The target was Cas2, a CRISPR-associated protein that helps microbes acquire new spacers. The site was a sheet face with a strand along its edge, and the binder was an 84-residue minibinder. All structures and binding changes here came from computational prediction, with nothing measured in the lab.

Target sequence: MRVIVFFDLPVITPENRHNYSVFRKYLIKSGFIMQQKSVYSKLVLNLTNRDSIVKSIEKNKPPEGLVEVLTVTEKQYAKMEIIIGESKTEYLNTDERLVVL

Starting binder: SRRRVRLIRDLFLLALRLADDPDADPDEVRREIRRTARELAEEGSGEFHFKEQADDEGRVTRVFIVYSDDPEVVERAVERFERQ

Predicted starting complex, target first:
Amino acid sequence: MRVIVFFDLPVITPENRHNYSVFRKYLIKSGFIMQQKSVYSKLVLNLTNRDSIVKSIEKNKPPEGLVEVLTVTEKQYAKMEIIIGESKTEYLNTDERLVVL
Amino acid sequence: SRRRVRLIRDLFLLALRLADDPDADPDEVRREIRRTARELAEEGSGEFHFKEQADDEGRVTRVFIVYSDDPEVVERAVERFERQ
Repeated sequence: MRVIVFFDLPVITPENRHNYSVFRKYLIKSGFIMQQKSVYSKLVLNLTNRDSIVKSIEKNKPPEGLVEVLTVTEKQYAKMEIIIGESKTEYLNTDERLVVL
Repeated sequence: SRRRVRLIRDLFLLALRLADDPDADPDEVRREIRRTARELAEEGSGEFHFKEQADDEGRVTRVFIVYSDDPEVVERAVERFERQ
């Protein structure tokens, strides 16, 4: 099964941009892979691992913004190819890329 | 924007319904995908691409959605979808 994280975080203030970067780094260090800007996924082995990562996300989410979590089976995940992005600044880039369109 | 992320999530859920929900009305789901994609396109300059794959019985088994202004992104995504 996969855990998919969708997030909508403010990037107006320097503190907002810092929190955005910290959360992205947390997801990457936790074994998430960027599917597209603000959409990350992780393969989990069972419901216990899923519950553990959801609790970890809850502890690490920024103080402002929306973080949503969806769990899908591998069969469900394999049925979809969804890529959404505009300009090259929205793709798999460094932590310092703060442009949100 | 918050609206953009919600539209992306909605496209993900709609694609899943089209490919994996036998009780969903596929024409209704297709209309919702196109409406959601139109709303997403109103905020940007990308082109929308929507494709389906079906089994021998005509049932939708895979869904492909790309919204991008980068032709290389579109080309790589189409190539990956067609290789499966």

The binder's first helix lay across target Phe6, Leu70, Met80, Ile82 and Ile84, while its second strand paired with the target backbone from Lys79 to Gly85. Each mutant was built on the best design so far and compared with it.

## Mutant 1

Changing Leu16 to Asn and Arg80 to Lys was predicted to weaken binding greatly. Leu16, in the first helix, had packed against target Gln76 and Met80, and Arg80, in the third, had formed a salt bridge with target Glu81. The mutant had no reliable pose. Asn is a polar substitute for a greasy contact and Lys has a shorter reach than Arg, so either could have contributed.

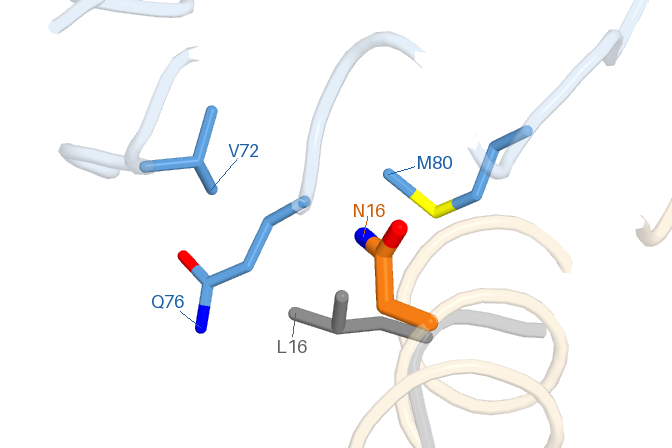
Leu16 to Asn, overlaid on the earlier pose near target Val72, Gln76 and Met80, with the old side chain gray, the new one orange and target residues blue. The close-ups each come from a single predicted structure, whose polar contacts are dashed; the text goes by what most predictions agree on, which may be fewer bonds.

## Mutant 2

Asp20 to His, Asp69 to Leu and Arg80 to His together were predicted to weaken binding. Asp20, at the end of the first helix, had hydrogen-bonded to target Gln76 and paired with the charge of Lys79. Loop residue Asp69 had touched target Glu86 and bonded to the Ser87 backbone. With Arg80 changed too, three charged contact residues went at once, which may explain why the complex could not be placed confidently.

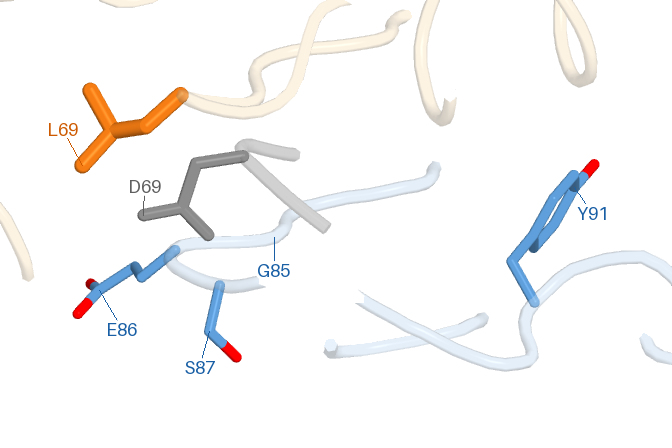
Asp69 to Leu beside target Gly85, Glu86 and Ser87.

## Mutant 3

With Ile8 to Val and Arg80 to Lys, binding was predicted to weaken. Ile8, in the first helix, had rested on target Ile84, and Val offers one carbon less to fill that space. No dependable pose emerged, and the smaller side chain could not be judged separately from the change at the Arg80 salt bridge.

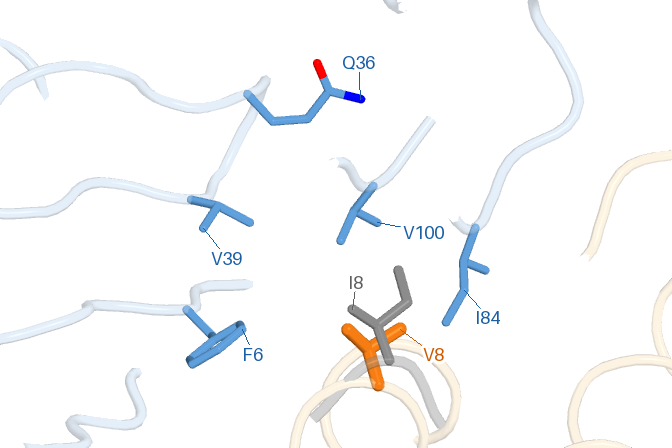
Ile8 to Val near target Phe6, Val39 and Ile84.

## Mutant 4

Tyr67 to Gln, on its own, was predicted to weaken binding sharply. Tyr67 sat on the pairing strand, making backbone hydrogen bonds with target Ile83 and Gly85. It also packed on target Ile84 and Glu86 and hydrogen-bonded to the latter. The mutant's placement was uncertain, suggesting that this version of the binder relied on the ring's contacts.

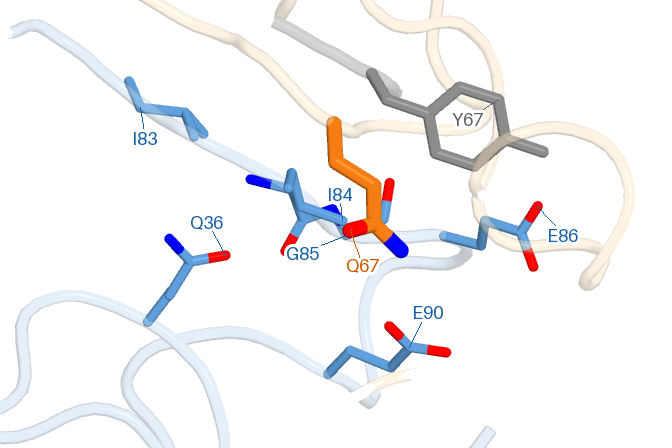
Tyr67 to Gln, overlaid on the earlier pose along target Ile83 to Glu86.

## Mutant 5

The combination of Phe12 to Tyr, Ala54 to Leu and Arg62 to Lys was predicted to strengthen binding. In the first helix, Phe12 had packed on target Phe6 and Ile82. Tyr kept both, added target Ile4 and Met80, and hydrogen-bonded to Gln36, as suits a ring with a polar tip in a greasy patch with a polar neighbor.

On the pairing strand, Lys62 packed against target Lys79, which Arg had only grazed. Position 54, in the first strand, made no steady target contact either way. Elsewhere, binder Ile8 gained target Phe6, while binder Arg2 and Ala15 lost packing. Tyr12 offered the most obvious explanation but was not isolated, and all three edits were carried forward.

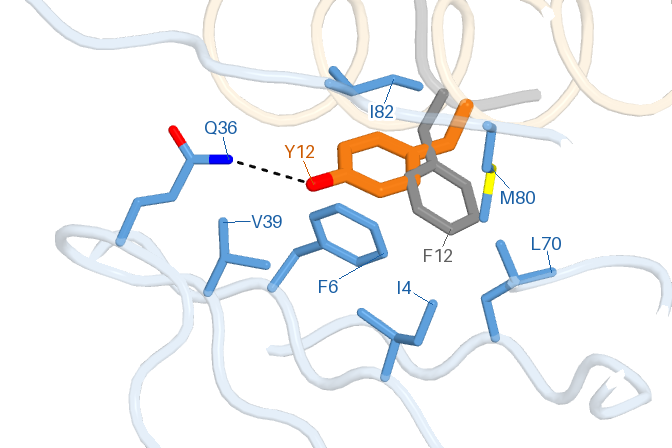
Phe12 to Tyr among target Ile4, Phe6, Gln36, Met80 and Ile82.

## Mutant 6

Leu11 to Trp was predicted to weaken binding substantially. This first-helix residue had only brushed target Ile82 and Ile84, and with Trp there was no trustworthy pose. A light contact need not mean spare room, and the large indole may have crowded the helix against the target's edge strand.

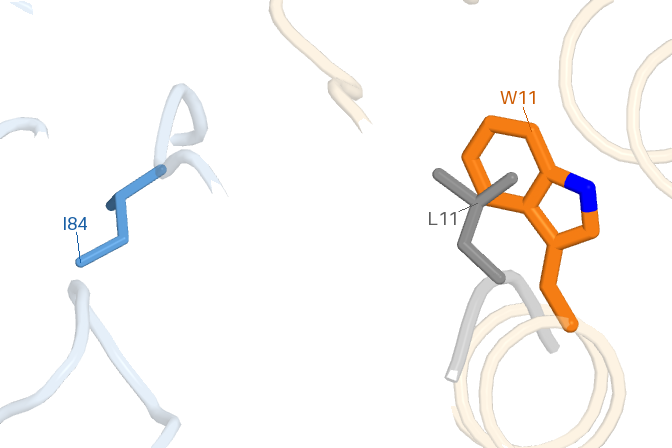
Leu11 to Trp next to target Ile84.

## Mutant 7

Replacing Tyr12 with Ala was predicted to weaken binding severely. A methyl group could neither span target Ile4, Phe6, Met80 and Ile82 nor hydrogen-bond to Gln36, and the binder no longer docked convincingly. As a lone edit, this pointed to the ring as a central anchor.

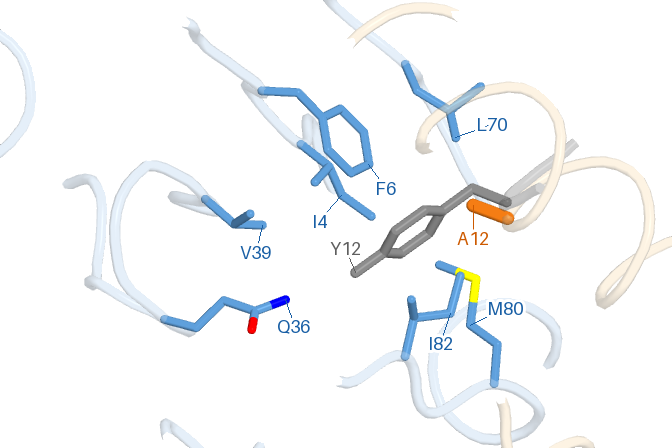
Tyr12 to Ala among target Ile4, Phe6, Gln36, Met80 and Ile82.

## Mutant 8

Ala77 to Tyr, in the third helix, was predicted to weaken binding. The ring packed on target Ile83, which Ala had scarcely reached. However, binder Ile8 lost target Phe6, and Tyr12 lost its hydrogen bond to target Gln36. Extra bulk at the edge seemed to have shifted the binder at the expense of more central contacts.

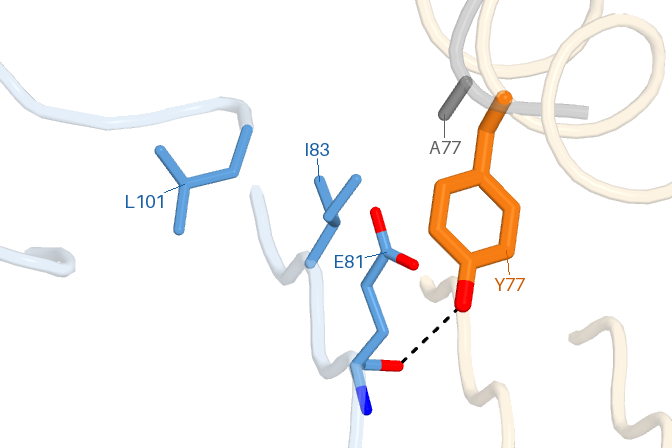
Ala77 to Tyr near target Glu81 and Ile83.

## Mutant 9

Leu11 to Ile with Val63 to Ala was predicted to weaken binding by a wide margin. Val63 had made backbone hydrogen bonds with target Lys79 and Glu81, and Leu11 had lightly touched target Ile82 and Ile84. No reliable complex was found. Ala can make the same backbone bonds but favors strands less than Val, while Ile favors helices less than Leu, so either might have unsettled the binder's shape.

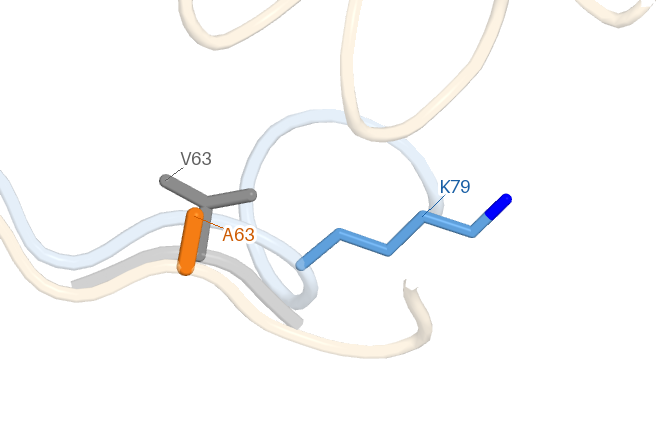
Val63 to Ala beside target Lys79.

## Mutant 10

After Ala15 to Tyr, binding was predicted to weaken greatly. Ala15 lay on the contact face of the first helix, just within reach of target Met80 and Ile82. The mutant lacked a credible pose, plausibly because a ring could not fit where the helix ran so close to the target.

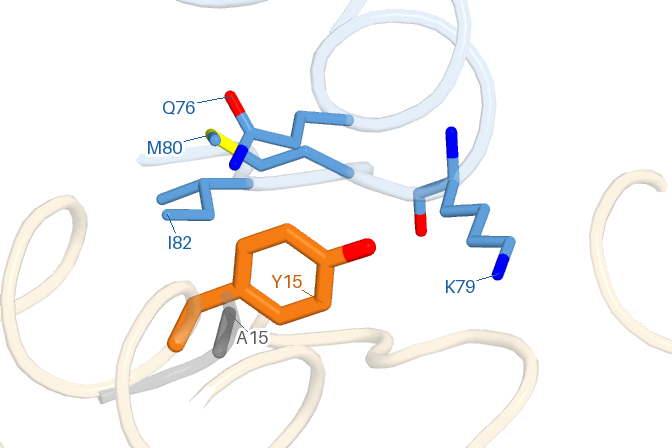
Ala15 to Tyr near target Lys79, Met80 and Ile82.

## Mutant 11

Tyr67 to Gln, now made on the design carrying Tyr12, Leu54 and Lys62, was predicted to strengthen binding. Gln kept the backbone bonds to target Ile83 and Gly85 but gave up the packing on Ile84 and Glu86. Binder Arg4 gained a hydrogen bond to the target Gly85 backbone, and binder Arg2 and Ala15 regained target Asp8 and Met80, respectively. Binder Asp20, Ile65 and Asp69 each lost some packing.

The same edit had fared badly in mutant 4. Perhaps the better-anchored helix made this ring dispensable, though the contacts did not settle the matter. Gln67 was carried forward.

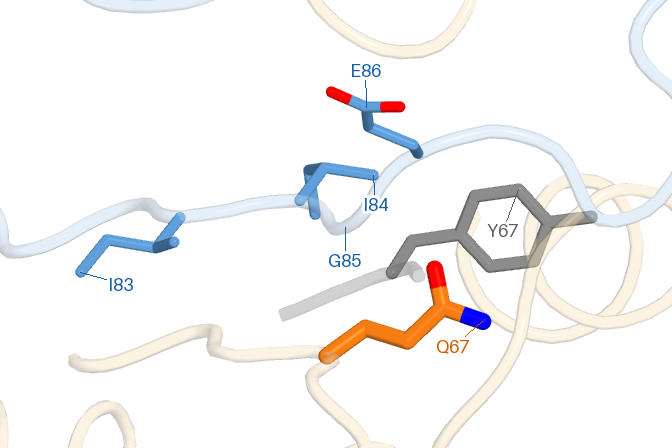
Tyr67 to Gln alongside target Ile83, Ile84, Gly85 and Glu86.

## Mutant 12

Ile8 to Trp, Tyr12 to Phe and Val66 to Ala were together predicted to weaken binding markedly. Trp added bulk where Ile8 had met target Ile84, Phe removed the hydroxyl that had bonded to target Gln36, and Ala shortened a strand residue that had packed on target Ile83. With no dependable pose, the effects could not be separated. Phe12 had docked in the starting design, so it was unlikely to be the whole explanation.

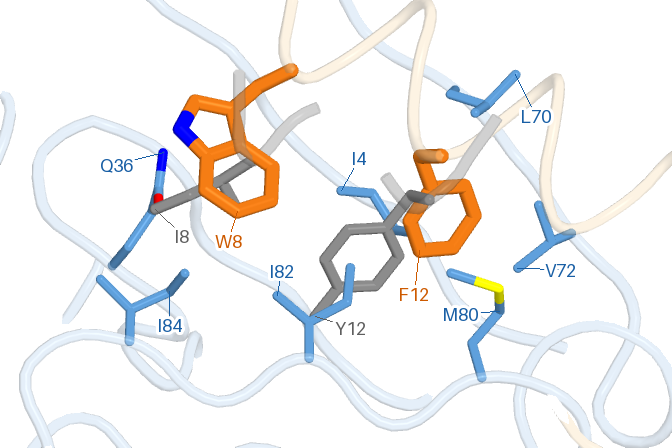
Tyr12 to Phe and Ile8 to Trp near target Ile4, Gln36, Met80, Ile82 and Ile84.

## Mutant 13

Arg6 to Leu plus Phe64 to Leu was predicted to strengthen binding. In the first helix, Leu6 kept Arg's contact with target Leu66 and added packing on Glu68. On the pairing strand, Leu64 lay against target Glu81 as Phe had. Binder Asp20 regained packing on target Lys79, while binder Val73, Ala77 and Arg80 lost some against the edge strand. A compact hydrophobic side chain may suit target Leu66 better than a charged one, but neither edit was tried alone. Both were kept.

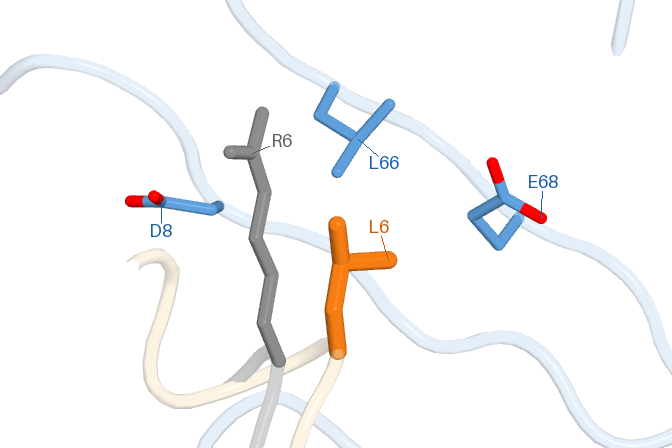
Arg6 to Leu near target Asp8, Leu66 and Glu68.

## Mutant 14

Leu13 to Ser, Ser45 to Gly and Leu64 to Met were predicted to weaken binding heavily. Leu13, in the first helix, had covered target Leu70, loop residue Ser45 had skimmed target Glu86 to Lys88, and Leu64 had packed on target Glu81. The pose became uncertain. Trading a leucine pair for a small polar contact was a likely cost, though the two more flexible replacements could also have mattered.

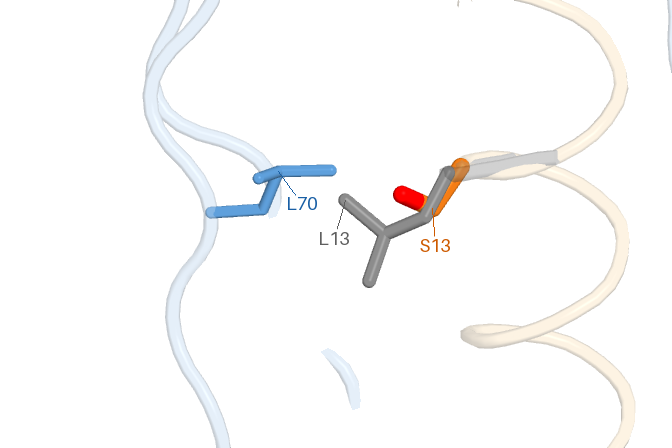
Leu13 to Ser, overlaid on the earlier pose beside target Leu70.

## Mutant 15

With Arg4 to Gln and Ile65 to Val, binding was predicted to weaken greatly. Near the start of the first helix, Gln4 lost Arg's hydrogen bond to the target Gly85 backbone and found no steady replacement. Val65 preserved the strand pairing with target Glu81 and Ile83 but no longer packed on Ile82. Binder Gln67 picked up target Ile84, apparently too little to compensate for two shortened side chains.

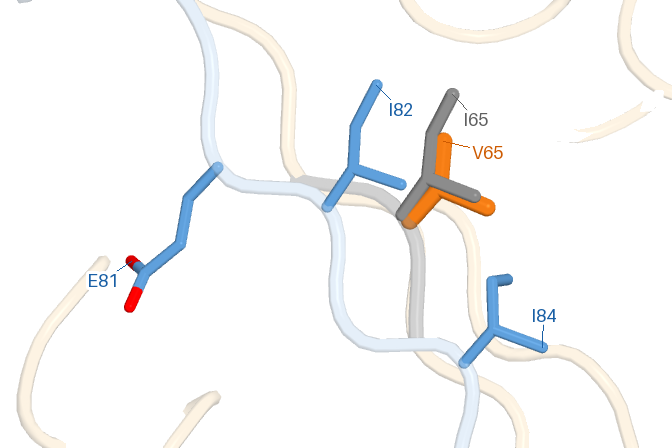
Ile65 to Val near target Glu81, Ile82 and Ile84.

## Mutant 16

Arg4 to Lys, Ser45 to Asp and Thr61 to Asp were also predicted to weaken binding considerably. Lys kept the charge but lacked the guanidinium group of Arg4, which had bonded to the target Gly85 backbone. Ser45 had been close to target Glu86 through Lys88, and strand residue Thr61 to target Lys79. No reliable pose resulted. Asp45 may have repelled target Glu86, and Asp is a poor strand former, but no single cause could be identified.

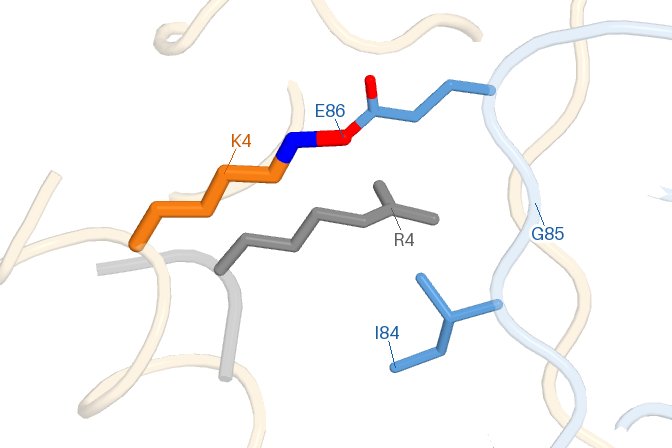
Arg4 to Lys near target Ile84, Gly85 and Glu86.

## Mutant 17

Tyr12 to Lys was predicted to weaken binding drastically. The binder could not be confidently placed without the ring that had contacted target Ile4, Phe6, Gln36, Met80 and Ile82. Lys would bring a charge into a largely hydrophobic patch. Together with the Ala result, this suggested a need for aromatic bulk, which length alone could not supply.

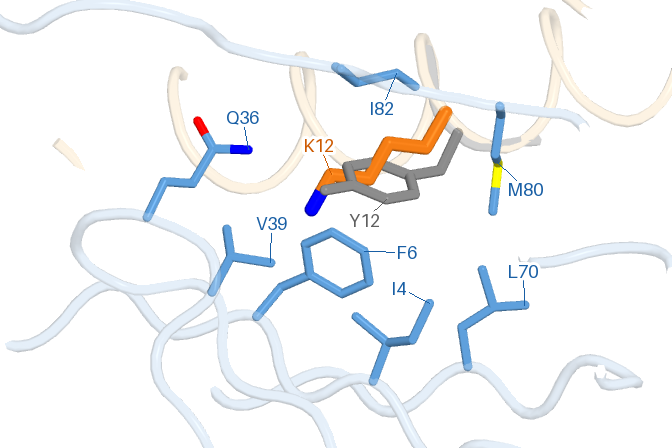
Tyr12 to Lys, overlaid on the earlier pose among target Ile4, Phe6, Gln36, Met80 and Ile82.

## What the target wanted

The best design overall was mutant 13, with Leu6, Tyr12, Leu54, Lys62, Leu64 and Gln67. It had a confidently modelled interface and was predicted to bind far more strongly than the starting design.

Final binder: SRRRVLLIRDLYLLALRLADDPDADPDEVRREIRRTARELAEEGSGEFHFKEQLDDEGRVTKVLIVQSDDPEVVERAVERFERQ

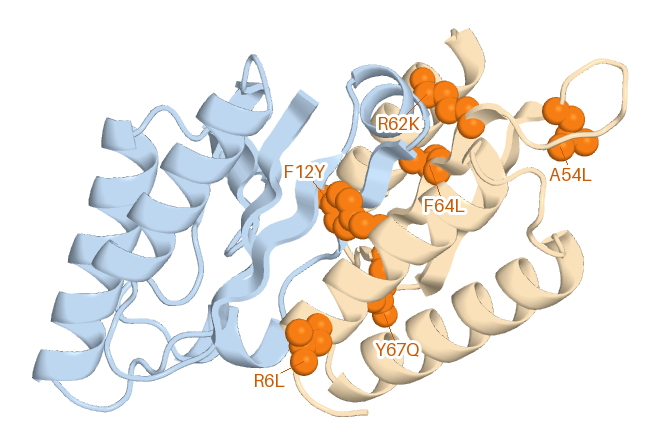
The whole final complex, with the target pale blue, the binder pale orange and side chains that differ from the start as orange spheres.

The predictions favored a closely fitted hydrophobic helix on the target's sheet. Its anchor was an aromatic ring at binder position 12, with Tyr also reaching target Gln36. Around it, the favored design had Leu6 on target Leu66, Ile8 on target Phe6 and Ile84, Leu13 on target Leu70 and Leu16 on target Met80, although those positions were only varied alongside others.

They also favored keeping the backbone pairing through binder positions 63, 65 and 67, with Ile65 long enough to reach target Ile82. The preferred side chain at 67 depended on the rest of the design. Around the rim, the best design retained binder Arg4 at the target Gly85 backbone and three salt bridges: binder Arg9 to target Glu68, binder Asp20 to target Lys79, and binder Arg80 to target Glu81.

The predictions argued against Ala or Lys at binder position 12 and against large rings at 11, 15 or 77, where light contact did not signal room to grow. Combinations that shortened the hydrophobic contacts or stripped the rim's charges were also disfavored.